# Mutating a minibinder against MoaE

The target was the molybdopterin biosynthesis protein MoaE from Saccharomycetales.

Target sequence: MCDNYWEDPQLAQDESIKIFLTTKELDLAEGVKFVKTPKAGAVISFCGTTRDVFEGKQVSDLGYESHHRLALKTLGKIVQECKTKFENSGKDEKIHRVYVGHRLGKVPIMEDSIIVCLSSTHRQEGWNAGIWLLDTIKERVEIWKTERYIDGGFSWKENDNANVTDRV

Starting binder: SERFDRKKFERFIDSLAEDIADGKELDPDEELEIFFSAMPGSDEYFKKNPKLKKELKKQFEEELKKKIEEYKKKR

Predicted starting complex, target first:
Amino acid sequence: MCDNYWEDPQLAQDESIKIFLTTKELDLAEGVKFVKTPKAGAVISFCGTTRDVFEGKQVSDLGYESHHRLALKTLGKIVQECKTKFENSGKDEKIHRVYVGHRLGKVPIMEDSIIVCLSSTHRQEGWNAGIWLLDTIKERVEIWKTERYIDGGFSWKENDNANVTDRV
Amino acid sequence: SERFDRKKFERFIDSLAEDIADGKELDPDEELEIFFSAMPGSDEYFKKNPKLKKELKKQFEEELKKKIEEYKKKR
Repeated sequence: MCDNYWEDPQLAQDESIKIFLTTKELDLAEGVKFVKTPKAGAVISFCGTTRDVFEGKQVSDLGYESHHRLALKTLGKIVQECKTKFENSGKDEKIHRVYVGHRLGKVPIMEDSIIVCLSSTHRQEGWNAGIWLLDTIKERVEIWKTERYIDGGFSWKENDNANVTDRV
Repeated sequence: SERFDRKKFERFIDSLAEDIADGKELDPDEELEIFFSAMPGSDEYFKKNPKLKKELKKQFEEELKKKIEEYKKKR
């Protein structure tokens, strides 16, 4: 038996936000389509992808595990903080819609572990928000990564290595 | 080892306390075991440091109780 998709029902009531965990392959086009809105002049997106080499070893895949309920709650708080952080500019510059999908389980080479899309009135606040959002997710979210190598070895990264996980 | 993420652990306790104070029906022991099991290598790490796991569980129980009361007072 397999449950392949998780979201927080309380967060799902906000139509401007989509946050989920899944064991299935992520789709960037879904994220871009979700965040488009007449009020936004920019869409900013990021894909975290699995590379084939780490510290001189050939990577087989990455594995992701989480405390699902906790991770979804933390992601929701981060996204709300992001939107609030940019709302008080005193102009029409705003973060409008946000999409965060994180893949769990095995993520092969070249596949996405995380996709983040957001829409903003203008491009600069979109890029600033995107950078902050990605950094904050990596620092706080209760999702852990394991690197598996072709020769059967593995390593895992702690919260203290949050900035390092951006290279995956 | 030094790889246990205390910042995430403390945020976890705070977040769980908030949810329980809000009336969510959550089993603290189950939530703690999910948190530990989601960290890769935790089983081996705690086998090498069995005293630490016991200390963390004691900290969890004490801090969770305290934070639940703090959240209830804010309401």

All structures and outcomes below are computed predictions, plausible but never checked by experiment.

## Round 1

Lys8Tyr, Ile34Ala and Pro40Lys together made predicted binding much weaker than that of the starting design. Binder Lys8 had hydrogen-bonded to the backbone of target Val141, whereas tyrosine bonded to that of Glu139. Binder Pro40 had rested against target Trp144, Thr146 and Trp156, packing that lysine gave up. Ala34 still touched target His67, but the binder shifted.

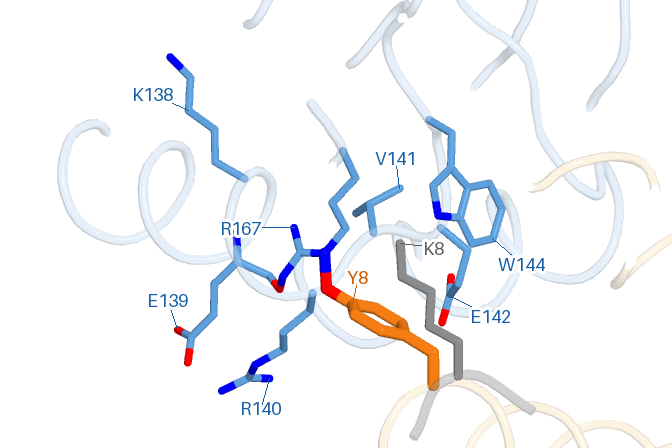
Lys8Tyr, with the old side chain in gray, the new in orange and target residues, including Glu139, Val141 and Glu142, in blue. The close-ups each come from a single predicted structure, whose polar contacts are dashed; only those that persist from model to model count as bonds in the text.

## Round 2

Glu2Gln, Ala38Tyr and Gly41Asn were predicted to be strongly deleterious. No reliable bound arrangement emerged. Binder Ala38 had sat against target Ser66 and Trp144, while the other two positions made little or no contact. A tyrosine ring may simply not fit where that methyl group did.

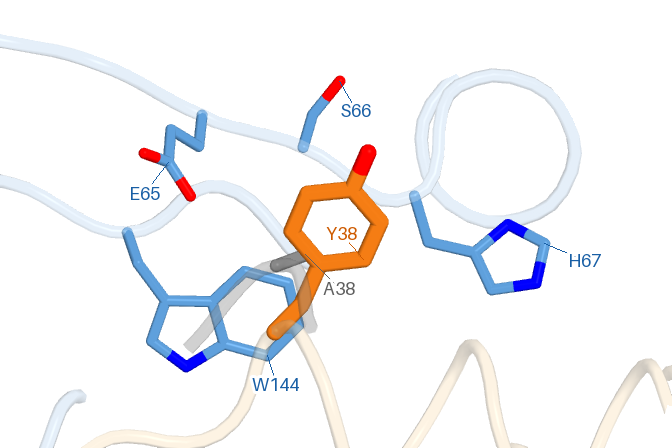
Ala38Tyr beside target Ser66, His67 and Trp144.

## Round 3

With Arg3Asn and Phe35Tyr, predicted affinity increased, and this variant became the running best. Binder Tyr35 added a hydroxyl while preserving the aromatic packing against target Leu70 and Trp144. Position 3 only grazed the target either way, and the backbone of binder Pro40 gained a hydrogen bond to target Trp156. Neither mutation can be credited alone.

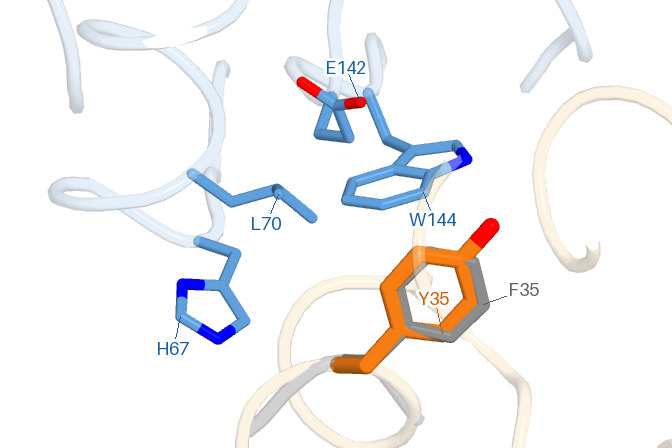
Phe35Tyr among target His67, Leu70, Glu142 and Trp144.

## Round 4

Ser15Asp, Glu18Tyr and Met39Arg sharply decreased predicted affinity relative to the running best. The binder could not be placed with confidence. Its Ser15 had hydrogen-bonded to target Lys73, its Glu18 had paired with Lys73 and Lys77, and its Met39 had covered Trp144. Removing an acid from the lysines while putting a charge beside the tryptophan plausibly disturbed both patches.

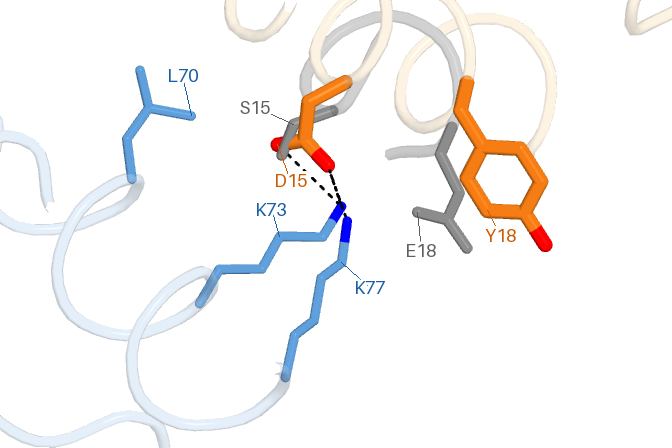
Ser15Asp and Glu18Tyr near target Leu70, Lys73 and Lys77.

## Round 5

The combination of Lys8Arg, Glu63Asp and Arg75Gln was predicted to be deleterious. Only position 8 contacted the target. Arginine kept the charge but lay against target Trp144, giving up lysine's hydrogen bond to the Val141 backbone and salt bridge to Glu158. Binder Tyr35 also left target Leu70. Positive charge alone seems insufficient at position 8.

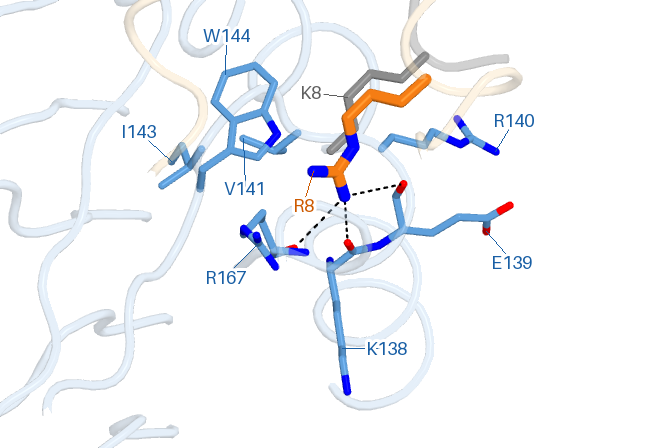
Lys8Arg with target Arg140, Val141 and Trp144.

## Round 6

After Lys8Leu and Phe12Leu, predicted binding was far weaker. Leucine's side chain cannot donate a hydrogen bond, and binder position 8 again traded its polar contacts for target Trp144. Leu12 still reached target Leu70 and added His67, but the binder moved, losing several contacts with target Lys73 and Lys77.

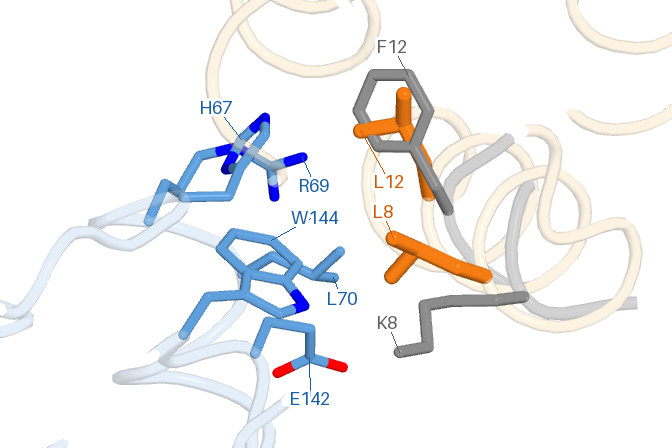
Lys8Leu and Phe12Leu near target His67, Leu70 and Trp144, with the old binder overlaid on the new pose.

## Round 7

Met39Ile, Ser42Leu and Leu52Phe were predicted to be beneficial, and all three were carried forward. Binder Ile39 lay against target Trp144 as methionine had, while positions 42 and 52 made no lasting target contact. A stiffer, branched side chain may suit the indole surface, but the contacts do not explain the gain.

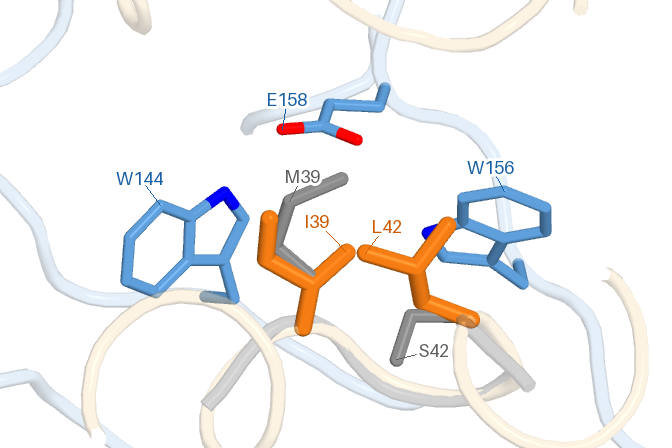
Met39Ile and Ser42Leu with target Trp144, Trp156 and Glu158.

## Round 8

Glu18Val, Ser37Asn and Ile39Leu decreased predicted affinity. Valine could not replace the salt bridges from binder Glu18 to target Lys73 and Lys77, the likeliest cost. Binder Leu39 stayed on target Trp144, and position 37 lost only a glancing contact with target Glu65.

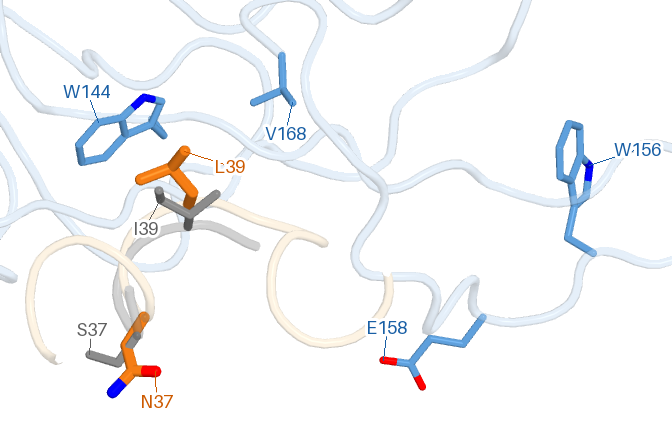
Ile39Leu and Ser37Asn with target Trp144, Trp156 and Glu158.

## Round 9

Asn3Tyr, Glu31Trp and Ile39Asp gave much weaker predicted binding. Binder Glu31 had hydrogen-bonded to target His67 and paired with Arg69, whereas tryptophan spread over Arg69, Leu70 and Lys73. Asp39 put a carboxylate, which is costly to strip of water, against target Trp144. The binder shifted and its salt bridges rearranged.

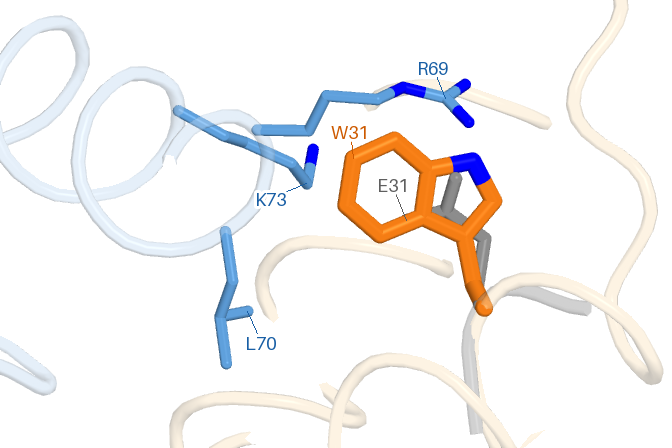
Glu31Trp near target Arg69, Leu70 and Lys73, with the old binder overlaid on the new pose.

## Round 10

With Asn3Ser, Phe12Asn and Asp19Phe, predicted affinity decreased steeply. Binder position 12 left target Leu70 for Glu142, and Phe19 replaced salt bridges to target Arg69 and Lys73 with packing alone. As the binder moved, its Ser15 and Glu18 also lost their bonds to Lys73. The chemistry was probably mismatched twice, with an amide supplied for a leucine and a hydrocarbon ring for two cations.

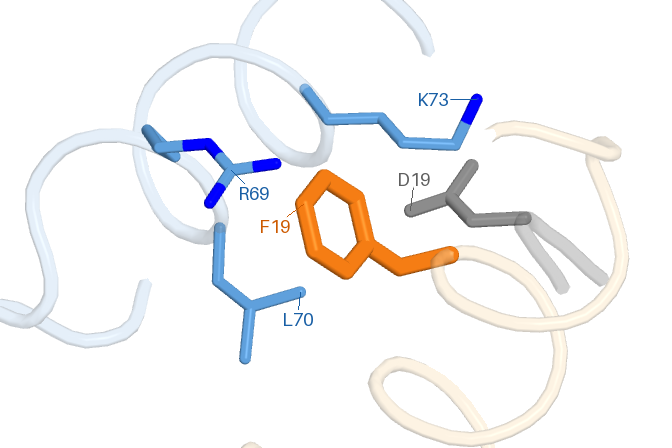
Asp19Phe beside target Arg69, Leu70 and Lys73.

## Round 11

Lys24Tyr, Tyr35Ser and Pro40Trp were predicted to be highly deleterious. The complex was too uncertain to show new contacts. Serine is probably too small to replace binder Tyr35, which had spanned target His67, Leu70 and Trp144, and a bulky Trp40 may have fitted against Trp144 less well than proline.

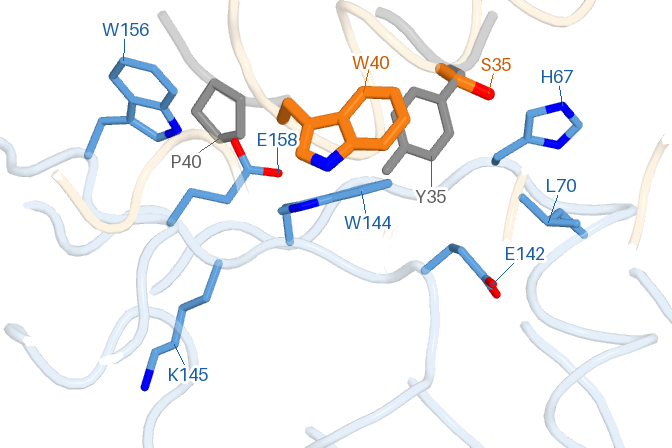
Pro40Trp and Tyr35Ser near target His67, Leu70 and Trp144, with the variant overlaid on the earlier pose.

## Round 12

Asn3Gln, Asp5Tyr and Glu31Asn caused a large decrease in predicted affinity. Positions 3 and 5 had no stable target contact. Binder Asn31 hydrogen-bonded to target His67 and Arg69, but a neutral amide cannot form a salt bridge, suggesting that glutamate's charge mattered. The binder also shifted, separating its Lys8 from the backbone of target Val141.

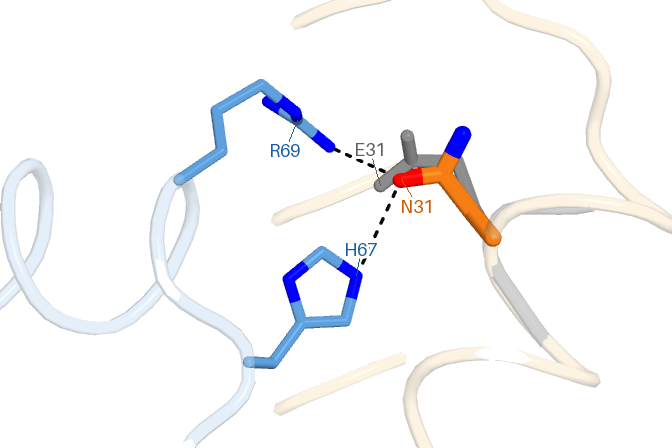
Glu31Asn with target His67 and Arg69.

## Round 13

For Phe4Leu, Ile34Leu and Ala38Glu, predicted binding was far weaker. No dependable binding mode was found. Binder Ile34 had leaned on target His67, and Ala38 on target Glu65, Ser66 and Trp144. Glutamate at 38 could both crowd that site and repel Glu65.

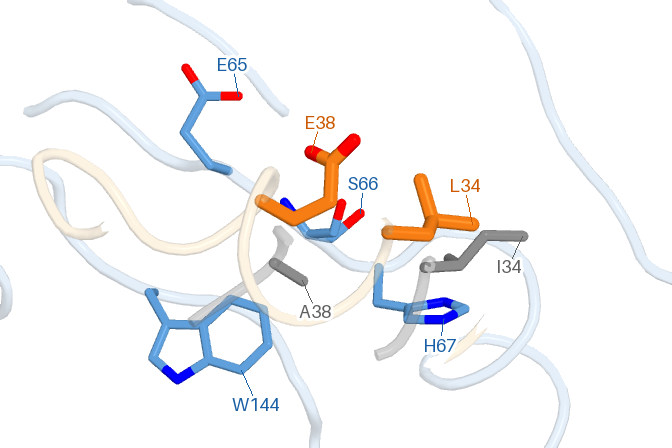
Ala38Glu and Ile34Leu beside target Glu65, Ser66, His67 and Trp144.

## Round 14

Glu2Asp, Leu26Gln and Ile39Lys were predicted to be strongly deleterious. Binder position 26 swapped packing against target Arg69 for a hydrogen bond, Lys39 remained on target Trp144, and the binder repositioned. Like arginine and aspartate before it, lysine suggested that charge suits position 39 poorly, although none was tested alone.

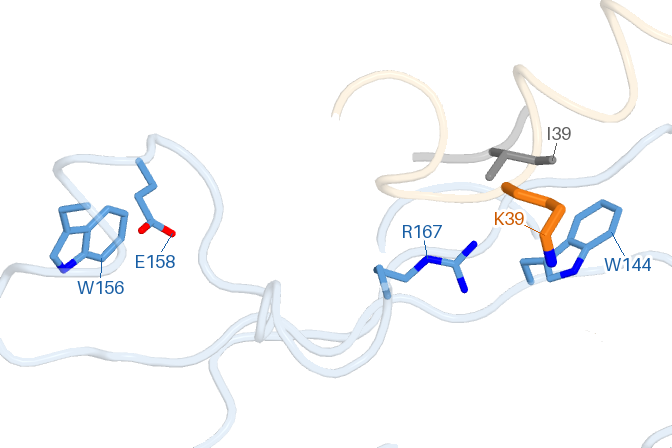
Ile39Lys near target Trp144, Trp156 and Glu158.

## Round 15

Ser1Asn, Phe12Met and Leu16Ile made predicted binding stronger and joined the running best. Binder Met12 kept the contact with target Leu70, and Ile16 now packed there too, where leucine had only brushed Arg69. Binder Tyr35 exchanged target Leu70 for Glu142, while Asn1 stayed off the interface. A better hydrophobic fit around Leu70 is a reasonable inference.

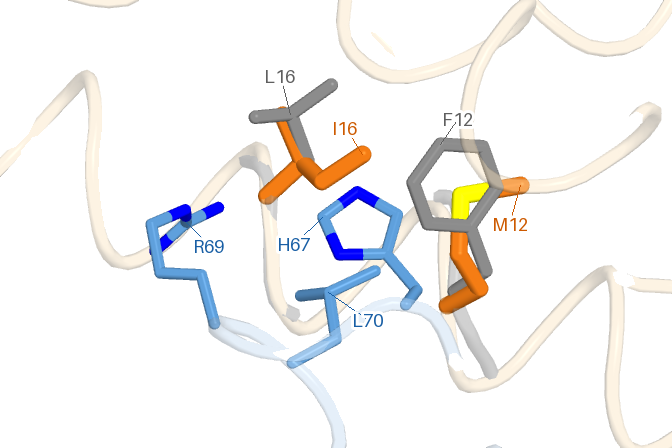
Phe12Met and Leu16Ile with target His67, Arg69 and Leu70.

## Round 16

Under Ser15Asp, Asp19Tyr and Ala38Asn, predicted affinity decreased greatly. Binder Asp15 took over the salt bridges to target Arg69 and Lys73 that position 19 lost, and Asn38 hydrogen-bonded to the backbone of target Ser66. However, the binder shifted, its Ile16 leaving Leu70 and its Glu18 leaving Lys77. The new bonds apparently did not compensate.

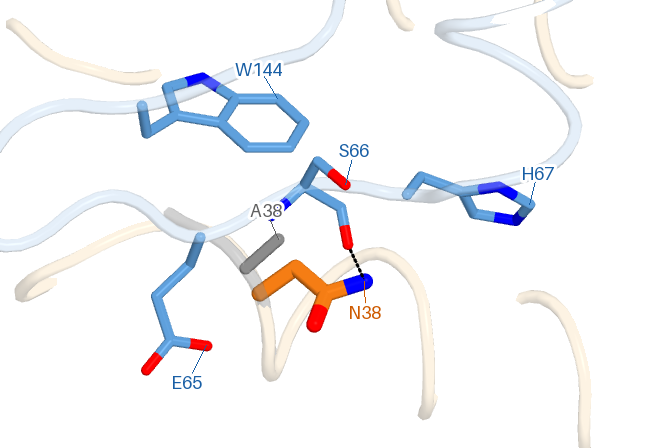
Ala38Asn beside target Ser66, His67 and Trp144.

## Round 17

Met12Phe, Glu18Leu and Ser37Leu left predicted binding much weaker than that of the running best. Binder Phe12 still met target Leu70, but Leu18 lost the salt bridges to target Lys73 and Lys77. The binder moved, and its Ser15 also let go of Lys73. As in rounds 4 and 8, removing this acid probably hurt.

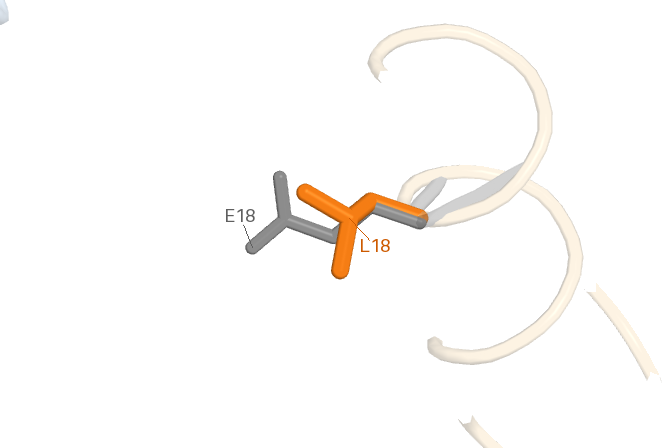
Glu18Leu, with the old binder overlaid on the new pose and no target residue near enough to draw.

## What the predictions favor

The overall best design came from round 15, with far stronger predicted binding than the start. It carried Arg3Asn and Phe35Tyr from round 3, Met39Ile, Ser42Leu and Leu52Phe from round 7, and finally Ser1Asn, Phe12Met and Leu16Ile.

Final binder: NENFDRKKFERMIDSIAEDIADGKELDPDEELEIYFSAIPGLDEYFKKNPKFKKELKKQFEEELKKKIEEYKKKR

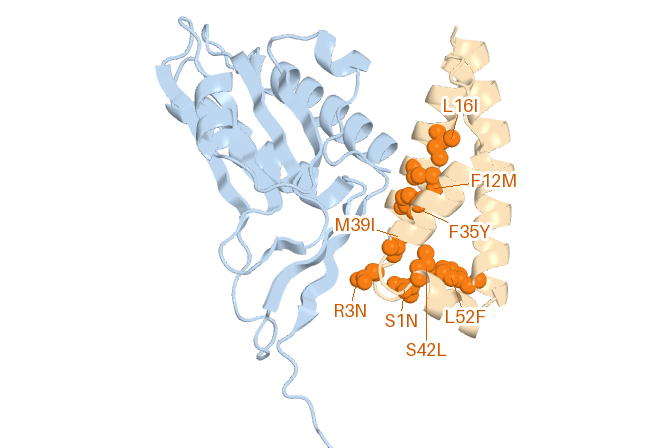
The final complex, with the target in pale blue, the binder in pale orange and side chains that differ from the start as orange spheres.

Because mutations came in groups, preferences at single positions are inferences. Along the target's basic helix, the predictions favor binder acids: Glu18 for Lys73 and Lys77, Asp19 for Arg69 and Lys73, and Glu31 for Arg69 and nearby His67. Binder Ser15 adds hydrogen bonding to Lys73, while hydrophobic Met12 and Ile16 cover target Leu70. Binder Leu26 and Ile34 supply nonpolar packing against target Arg69 and His67, respectively.

Around target Trp144, the predictions favor an aromatic residue at binder position 35, a small alanine at 38, hydrophobic isoleucine at 39 and proline at 40, with Lys8 reaching the backbone of target Val141. They argue against removing the interface acids, enlarging Ala38, charging position 39 or replacing Lys8, even when the substitute makes new contacts.